The binder covered a mostly helical surface of a tetratricopeptide repeat protein from Didymodactylos carnosus, where leucines and tyrosines lay among charged side chains. It was a 90-residue minibinder that met this surface with its first and third helices. All structures and binding outcomes here were computed, and none was measured.

Target sequence: MGELDKAEKYYKRLLSELTVGDSGIADCYIGLGLVHRDKGEYDLALMNYEKALKIELKALPPDHPLLASTYSNIGLLHEATRTWQSALEYHSKAAEIRRKSLPTTHPQLVTTENDIRRVKAQLK

Starting binder: RSVPAELAEMVRELAERMLARLARAGIDGEDARDLRDELRKFEIAAERARRSESEEDRREYRKRLRDVLRALATAEYIYRNFADVVAEAQ

Co-folded model of the target and the binder:
């Protein structure tokens, strides 16, 4: 079994052992999102990140840094699938959170602002 | 084999895969150390939960599982950002 197939199997097993409401469930979906992205299965990667996002939105305040990270990952997947308007939407959500809590020179905010500029160039 | 021992083996393999990816991307420092530290803490808690029926040991095992899964997710985010930078430089 390949390394990516083994990782997918392990995250699925971890999910089956976690009880409903465990915060680790969202983190397992993030792991599965990476596995599918590495396999080039972008629709499946997006599905897993969206499942993680749904849990995070229920469990975390709306300005939590983890939400910004999840939004950014979803935005990058939309860039990979050339759905530019959706990519802009998710990168903007990440930027909204990061602008509130980080100075303009912070690497995470700079990266997110660059993501927005890149996607806007595609929309023109 | 007990569930704690099974999950500890699976989590170790996931963590070692992620650590290898970070190393190949040239990412070192705090985030790699954090993942290693959380893995070690989880393995200790899993071994105690394997040997014990105590609820305290089970609560610690579940806490450490959550912590190491969060550390894995955090490392995924860091890897993603640095992998994009490396690809852009080429």
């Amino acid at each position: 079994m390949g390394e990516l197939d083994k990782a997918e199997k392990y995250y699925k097993r971890l999910l089956s052992e976690l009880t409903v409401g465990d915060s680790g469930i969202a983190d397992c979906y993030i792991g599965l999102g990476l596995v599918h992205r590495d396999k080039g299965e972008y629709d499946l990667a997006l599905m897993n990140y969206e499942k993680a996002l749904k849990i995070e939105l229920k469990a975390l305040p709306p300005d939590h840094p983890l939400l910004a990270s999840t939004y950014s990952n979803i935005g990058l997947l939309h860039e990979a699938t050339r759905t530019w308007q959706s990519a802009l939407e998710y990168h903007s959500k990440a930027a909204e959170i990061r602008r509130k809590s980080l100075p303009t020179t912070h690497p995470q905010l700079v990266t997110t602002e660059n993501d927005i500029r890149r996607v806007k160039a595609q929309l023109k | 084999r007990s569930v704690p021992a099974e999950l500890a083996e699976m989590v170790r393999e996931l963590a070692e895969r992620m650590l290898a990816r970070l190393a190949r991307a040239g990412i070192d420092g705090e985030d790699a150390r954090d993942l290693r530290d959380e893995l070690r803490k989880f393995e200790i808690a899993a071994e105690r939960a394997r040997r014990s029926e105590s609820e305290e040991d089970r609560r610690e095992y579940r806490k450490r599982l959550r912590d190491v899964l969060r550390a894995l997710a955090t490392a995924e985010y860091i890897y993603r950002n640095f992998a994009d930078v490396v690809a852009e430089a080429q």

Each step mutated the parent, meaning the best design up to that point. Residues belong to the binder unless marked as the target's.

## Step 1: V3K/M18I/R70N/A73N

In helix 1, V3 grazed target E17 and M18 grazed target L34. In helix 3, R70 formed a salt bridge with target D27 and lay against target L66, while A73 sat on target D27 and I30. The variant was predicted to associate far less readily than the parent.

K3 gained a salt bridge to target E17 and N73 hydrogen-bonded to target D27, but N70 scarcely reached that aspartate and I18 made no lasting contact. The new polar bonds may not have repaid the loss of the arginine.

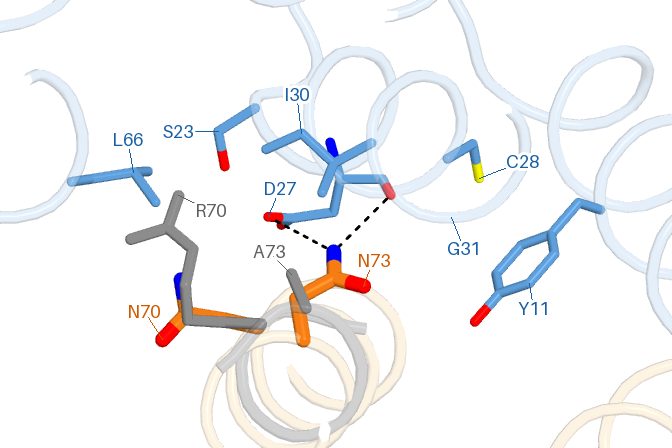
A73N and R70N near target D27, I30 and L66, with old side chains gray, new ones orange and target residues blue. Each close-up shows one of several predicted models, with close polar atoms joined by dashes; some don't hold up in repeat predictions, and the text doesn't count them.

## Step 2: V3L/L69Q/L72I/E76L

V3 and L72 brushed target E17 and Y11, respectively. L69 rested on target L18 and C28, and E76 hydrogen-bonded to target Y49 and N73. Owing to these mutations, the modelled complex weakened greatly.

No reliable pose emerged. Putting a polar group into a hydrophobic contact and removing hydrogen bonds were both plausible costs.

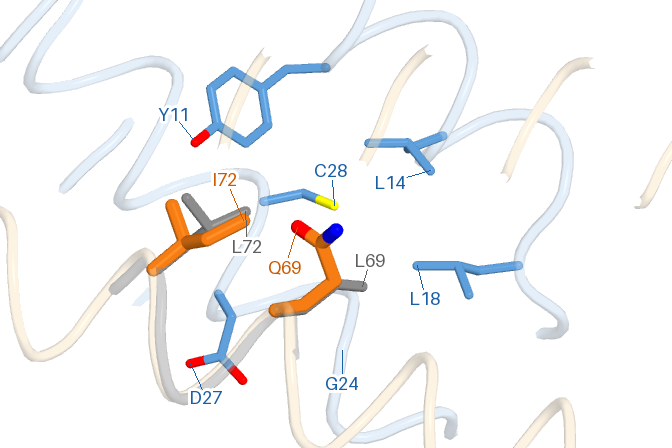
L69Q and L72I laid onto the parent's pose, near target Y11, L18 and C28.

## Step 3: L14T/R21I

In helix 1, binder L14 nestled among target A7, Y10 and Y11, while R21 touched target L34 and paired with target D38. The prediction made L14T/R21I a likely setback, and a large one.

The binder could not be placed with confidence. Threonine may have been too short and polar for the aromatic patch, and isoleucine could not form a salt bridge.

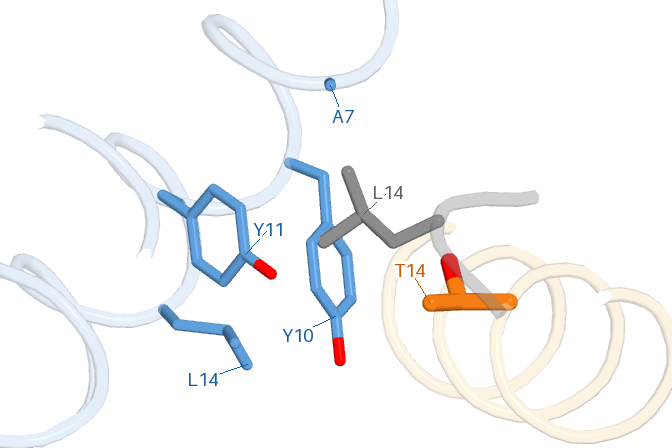
L14T beside target A7, Y10 and Y11.

## Step 4: E6D/R21G/L69F/E76Q

E6 and R21 formed salt bridges with target R13 and D38, respectively. L69 met target L18 and C28, and E76 bonded to target Y49 and N73. Carrying these mutations, the binder was predicted to bind far worse than the parent.

Its position was uncertain. Glycine could have loosened helix 1, or phenylalanine could have fitted poorly in the leucine's place.

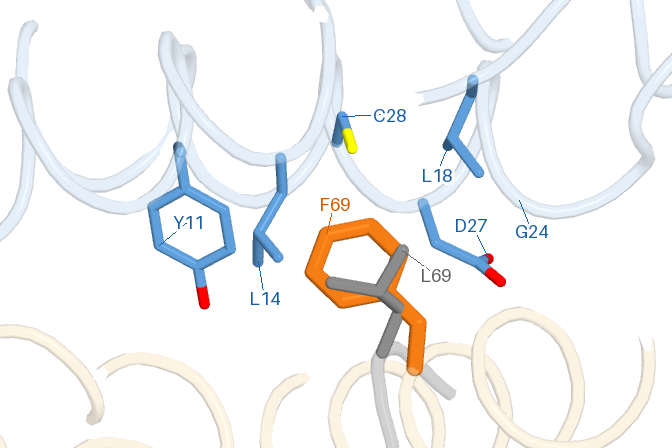
L69F among target L18, G24 and C28.

## Step 5: L14K/S54D/E76P/Y77F

Binder L14 occupied the target's tyrosine patch, and S54 lay in a loop without a steady partner. E76 leaned on target I30 and L34, and Y77 on target S69. In the model, this variant associated far less readily than the parent.

There was no dependable pose to inspect. A charge in a hydrophobic site and a proline within helix 3 were the likeliest liabilities, since proline cannot donate the backbone hydrogen bond a helix needs.

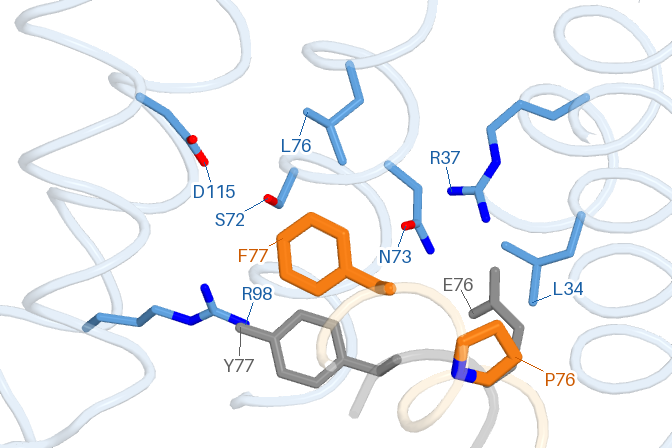
Y77F and E76P near target L34, N73 and L76.

## Step 6: L14M/R70F/Y77P/Y79R

Binder L14 contacted target A7, Y10 and Y11. R70 paired with target D27, Y77 touched target S69, and Y79 skimmed target R37. With these mutations, the predicted complex weakened sharply.

Its arrangement was unresolved. Another helical proline and the loss of the arginine's charge could each have contributed.

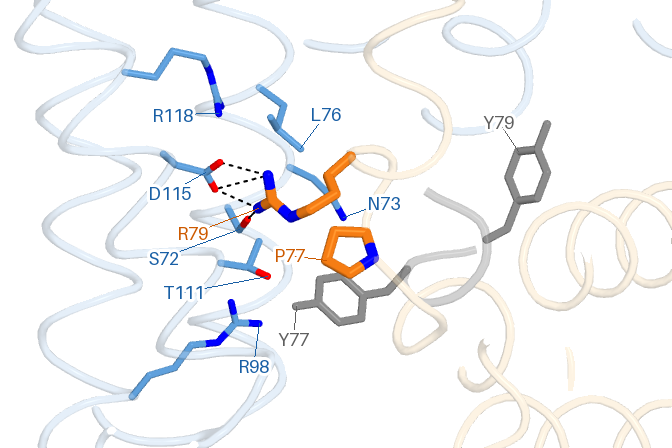
Y77P and Y79R near target S72, N73 and L76.

## Step 7: E6D/A73N

E6 paired with target R13, and the small A73 fitted against target D27 and I30. By prediction, E6D/A73N was likely a setback.

D6 kept the salt bridge, and N73 bonded to the backbone of target D27. The binder shifted, however: R62 gained a salt bridge to target D22, but R17 and R21 lost theirs to target D38, and L65 left target L18. The larger residue at 73 may have displaced the binder, buying a local bond at the expense of distant contacts.

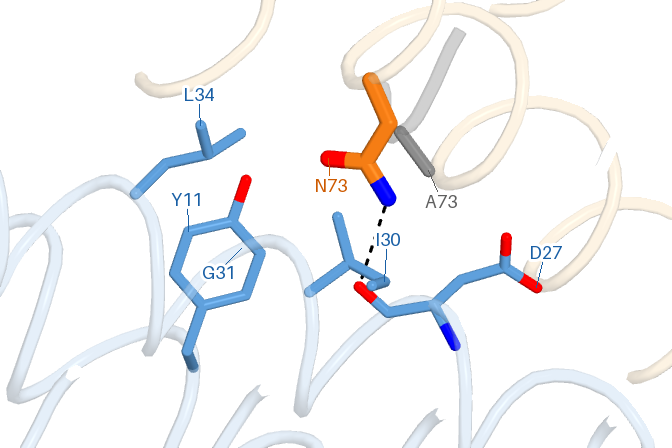
A73N beside target D27, I30 and G31.

## Step 8: R62Q/Y77S

Both positions lay in helix 3, where R62 had no steady partner and Y77 pressed against target S69. Carrying R62Q/Y77S, the binder was predicted to bind better than the parent, and both mutations were carried forward.

Q62 remained unengaged, and S77 only grazed target S69 and Q108, so their own contacts did not explain the gain. Removing the bulky ring perhaps let the helix settle differently: R80, formerly near the like charge of target R37, now paired with target D115.

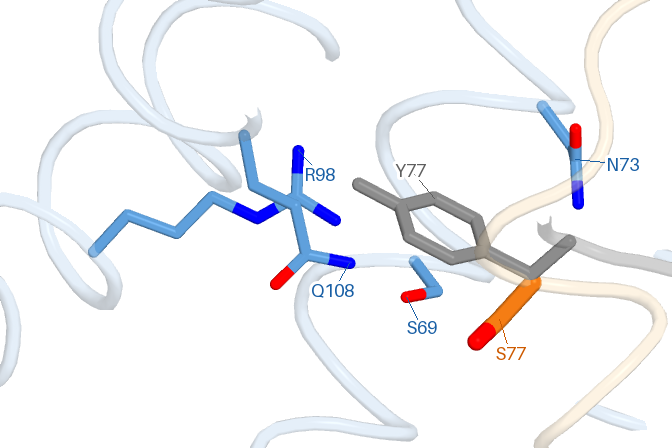
Y77S near target S69, N73 and Q108.

## Step 9: M10L/E13L/Y79H/R80Y

M10 lay on target Y10 and R13, and E13 bonded to target K6 and Y10. Y79 brushed target R37, while R80 contacted target L76, T111 and D115. The variant was expected to associate far less readily than its new parent.

Both leucines still met target Y10, but E13's polar bonds were gone and H79 had no steady contact. Y80 moved to target L34 and D38, and L69 lost target C28. The forfeited salt bridges to target D115 and K6 may have contributed.

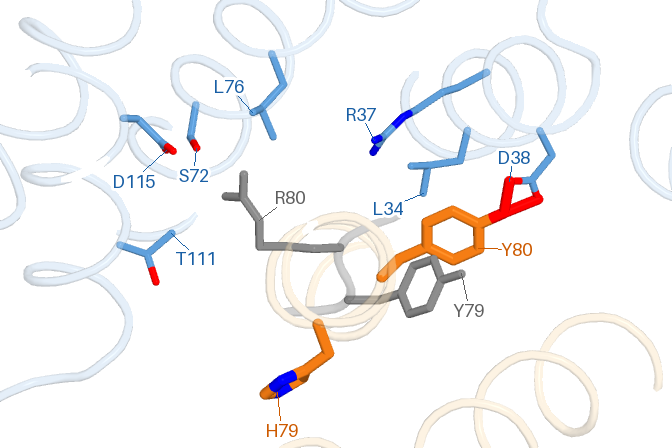
R80Y and Y79H with target L34, R37, D38 and D115.

## Step 10: L14N/M18L/L69V/R80S

Binder L14 filled the tyrosine patch, M18 grazed target L34, L69 covered target L18, G24 and C28, and R80 paired with target D115. Owing to these mutations, the computed complex weakened greatly.

No trustworthy pose was found. Shrinking both leucines plausibly eroded the packing of both helices at once.

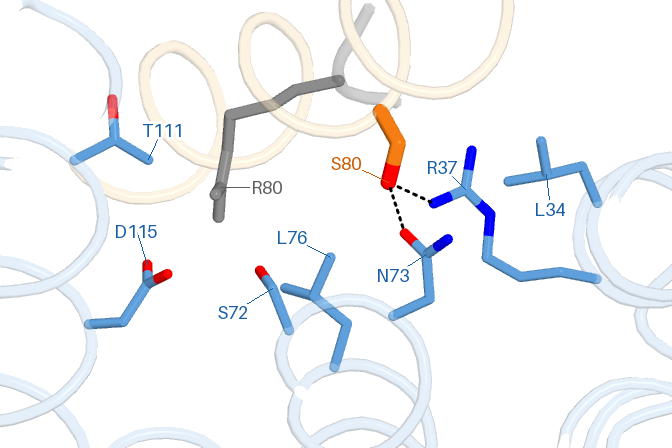
R80S near target L76, T111 and D115.

## Step 11: L7V/L14Q

L7 lay against target L14 and E17, and the binder's own L14 against target A7, Y10 and Y11. The model marked L7V/L14Q as a probable large setback.

The binder's placement was again unclear. Glutamine's polar amide was probably a poor match for the aromatic patch, although its effect was not separated from the valine's.

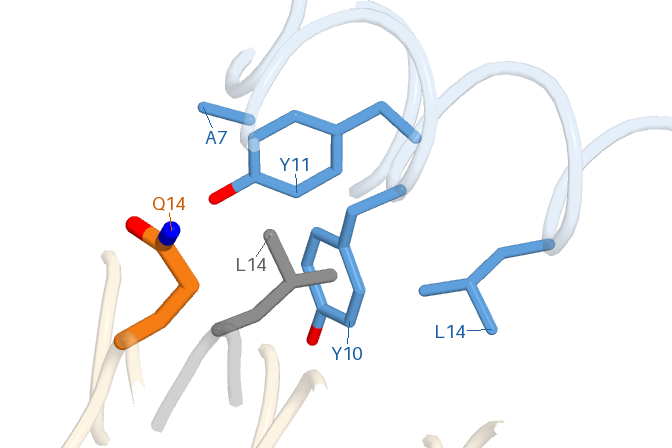
L14Q beside target A7, Y10 and Y11.

## Step 12: E76G/R80Q/N81H/D84S

E76 touched target I30 and L34 and bonded to the backbone of target G31. R80 contacted target L76, T111 and D115, but sat near the positive target R118. N81 grazed target R37, and D84 had no steady partner. The variant was predicted to associate more readily than the parent, and it became the new parent.

The pose shifted. H81 took over target L76 and T111 and hydrogen-bonded to target D115, while Q80 settled on target L34 and R37. S84 bonded to target R37 and S77 to target N73, whereas G76 only brushed target L34. Trimming position 76 may have made room for this arrangement, and removing the arginine may have eased repulsion, but no single mutation could be credited.

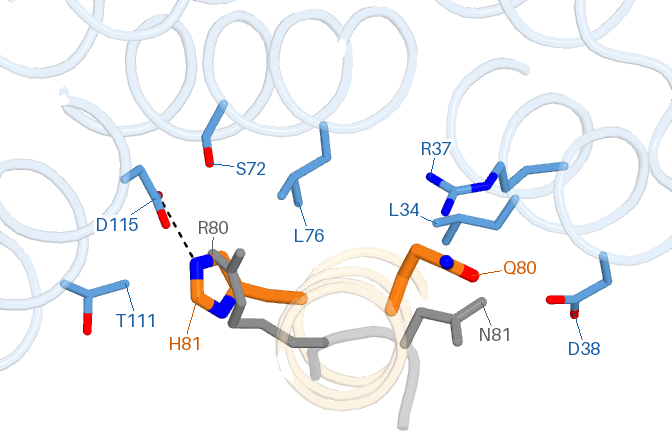
R80Q and N81H with target L34, R37, L76 and D115.

## Step 13: R21Y/R70N

R21 formed a salt bridge with target D38, and R70 formed one with target D27 while resting on target L66. Carrying R21Y/R70N, the binder was expected to bind worse than the parent.

Y21 just reached target E3, and N70 hydrogen-bonded to target D27. Neutral side chains apparently could not replace long, positive ones opposite these aspartates.

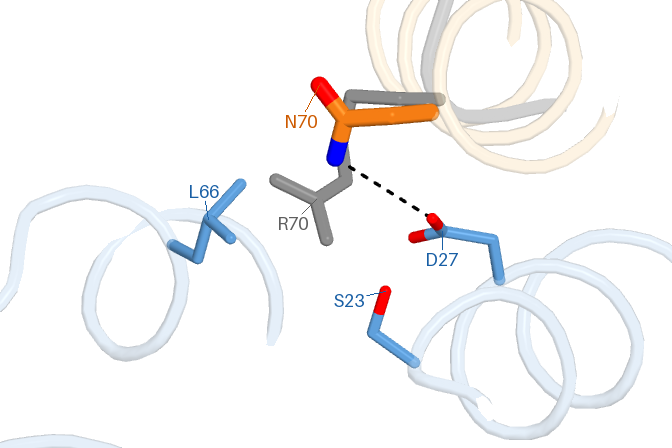
R70N near target S23, D27 and L66.

## Step 14: E6D/L69K/S77E/Q80W

E6 paired with target R13, and L69 lay on target G24 and C28. S77 bonded to target N73, and Q80 met target L34 and R37. With these mutations, the modelled complex weakened severely.

No convincing pose remained. Burying charge at 69 or 77, or crowding 80 with tryptophan, could have disrupted the seating of helix 3.

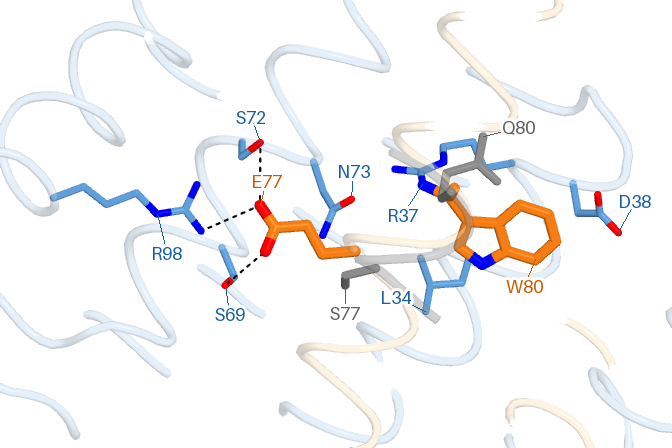
S77E and Q80W near target L34, R37 and N73.

## Step 15: M10R/H81F

M10 rested on target Y10 and R13, and H81 on target L76, T111 and D115. M10R/H81F was likely a major setback, according to the prediction.

Without a reliable pose, the cause stayed open. Arginine may have repelled target R13, and phenylalanine lacked histidine's ability to hydrogen-bond to target D115.

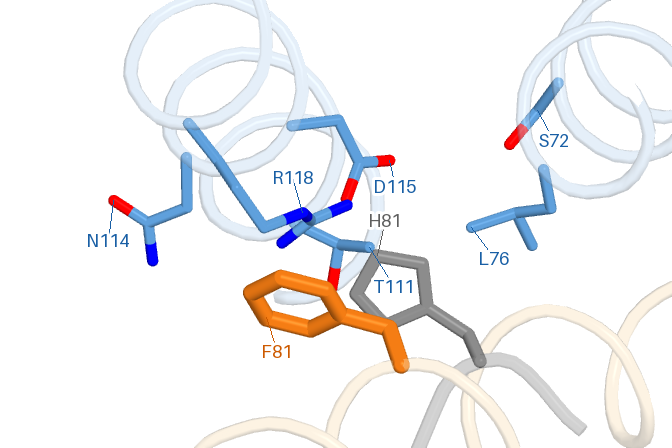
H81F beside target L76, T111 and D115.

## Step 16: L7N/E88S

L7 touched target R13, L14 and E17. Near the end of helix 3, E88 paired with target R118 but lay close to the negative target E79. Carrying L7N/E88S, the binder was predicted to bind much like the parent, which was retained.

N7 still met target L14, as M10 now did too, and S88 only skimmed target R118. Losing an attraction and a repulsion together may have balanced out.

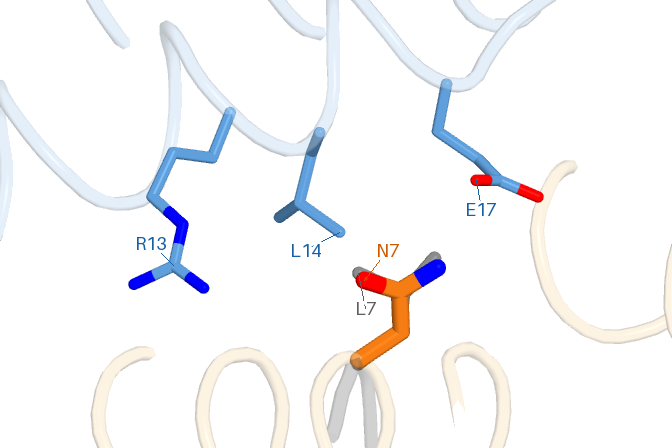
L7N near target R13, L14 and E17.

## Step 17: V11I/E13K

V11 contacted target L14, while E13 formed a salt bridge with target K6 and a hydrogen bond with target Y10. The variant was computed to associate about as readily as the parent, and was not kept.

I11 held the same contact, joined by M10. K13 lost the polar bonds but still lay along target Y10, and E88 lost its salt bridge. Either these bonds mattered little or the added packing compensated.

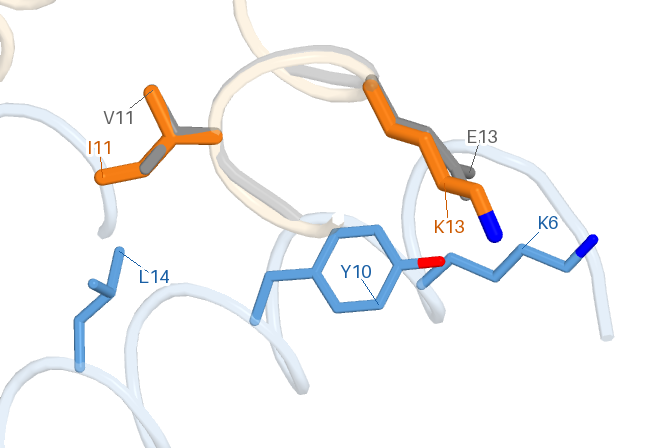
E13K and V11I with target K6, Y10 and L14.

## Step 18: L14M/L69F/S77R/E88A

Binder L14 sat on target A7, Y10 and Y11, and L69 on target G24 and C28. S77 bonded to target N73, and E88 to target R118. Owing to these mutations, the predicted complex weakened greatly.

R77 made new bonds, including a salt bridge to target E56. However, M14 lost target A7, F69 moved to target Y11 and L14, and A88 made no lasting contact. L7 and V11 both left target L14, suggesting that the larger side chains had pried helix 1 away.

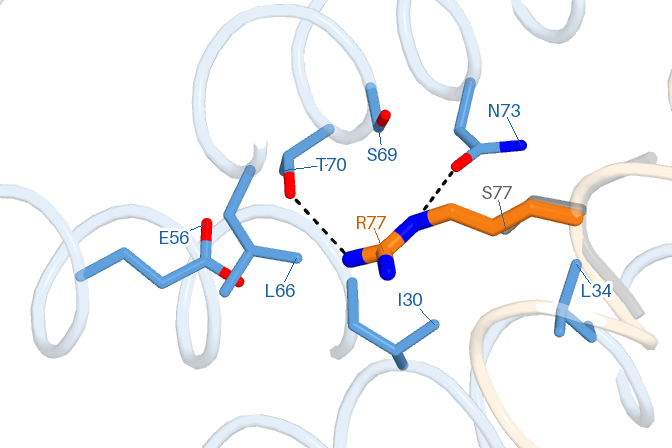
S77R with target I30, E56, T70 and N73.

## Step 19: E6I/R70E

E6 and R70 formed salt bridges with target R13 and D27, respectively. In the model, E6I/R70E was likely a large setback.

The pose could not be established. Neither replacement could keep its salt bridge, and glutamate at 70 probably repelled target D27.

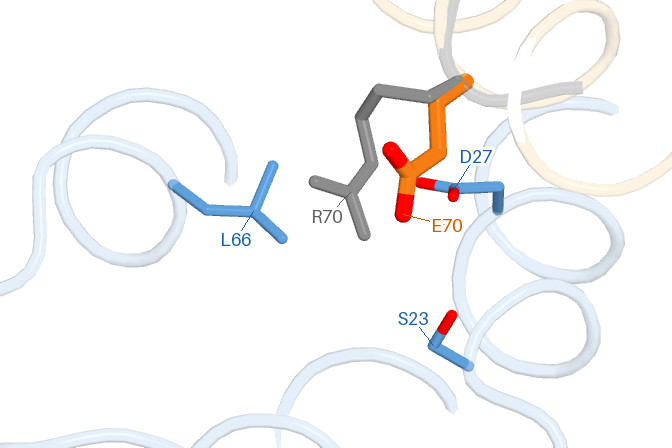
R70E laid onto the parent's pose, near target S23, D27 and L66.

## The best design and what the target favored

The best design came from step 12. It carried R62Q/E76G/Y77S/R80Q/N81H/D84S and was predicted to bind far better than the start, with a confidently modelled interface.

Final binder: RSVPAELAEMVRELAERMLARLARAGIDGEDARDLRDELRKFEIAAERARRSESEEDRREYQKRLRDVLRALATAGSIYQHFASVVAEAQ

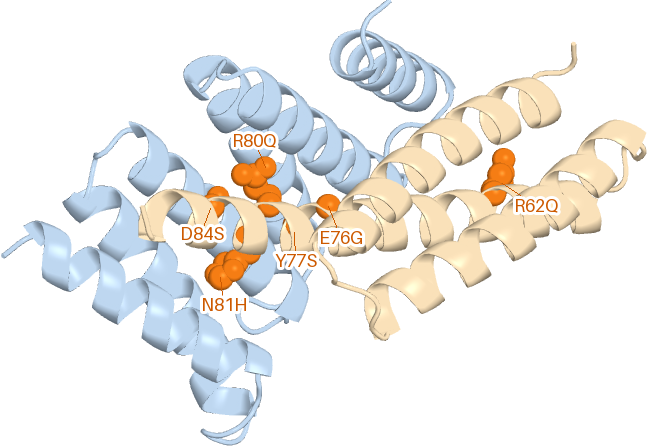
The whole final complex, with the target pale blue, the binder pale orange and side chains that differ from the start as orange spheres.

The predictions favored leucine at binder position 14, against target A7, Y10 and Y11, and at 69, against target G24 and C28. Every variant that replaced either fared far worse, though always alongside other mutations. Around them, the favored designs kept M10 on target Y10, a small A73, and complementary charges: R70 opposite target D27, R17 and R21 opposite target D38, and E6 opposite target R13.

The predicted gains came from grouped changes in helix 3. These left small residues at 76 and 77, a neutral glutamine at 80, and hydrogen-bonding side chains at 81 and 84, facing target D115 and R37. Positions 7, 11, 13 and 88 tolerated some substitutions.

The predictions argued against polar or charged replacements for the two central leucines, proline in helix 3, added bulk at 73 or 77, and loss of the positive charge at 70. New hydrogen bonds or salt bridges did not rescue those variants in which helix 1 lost its established hold on the target.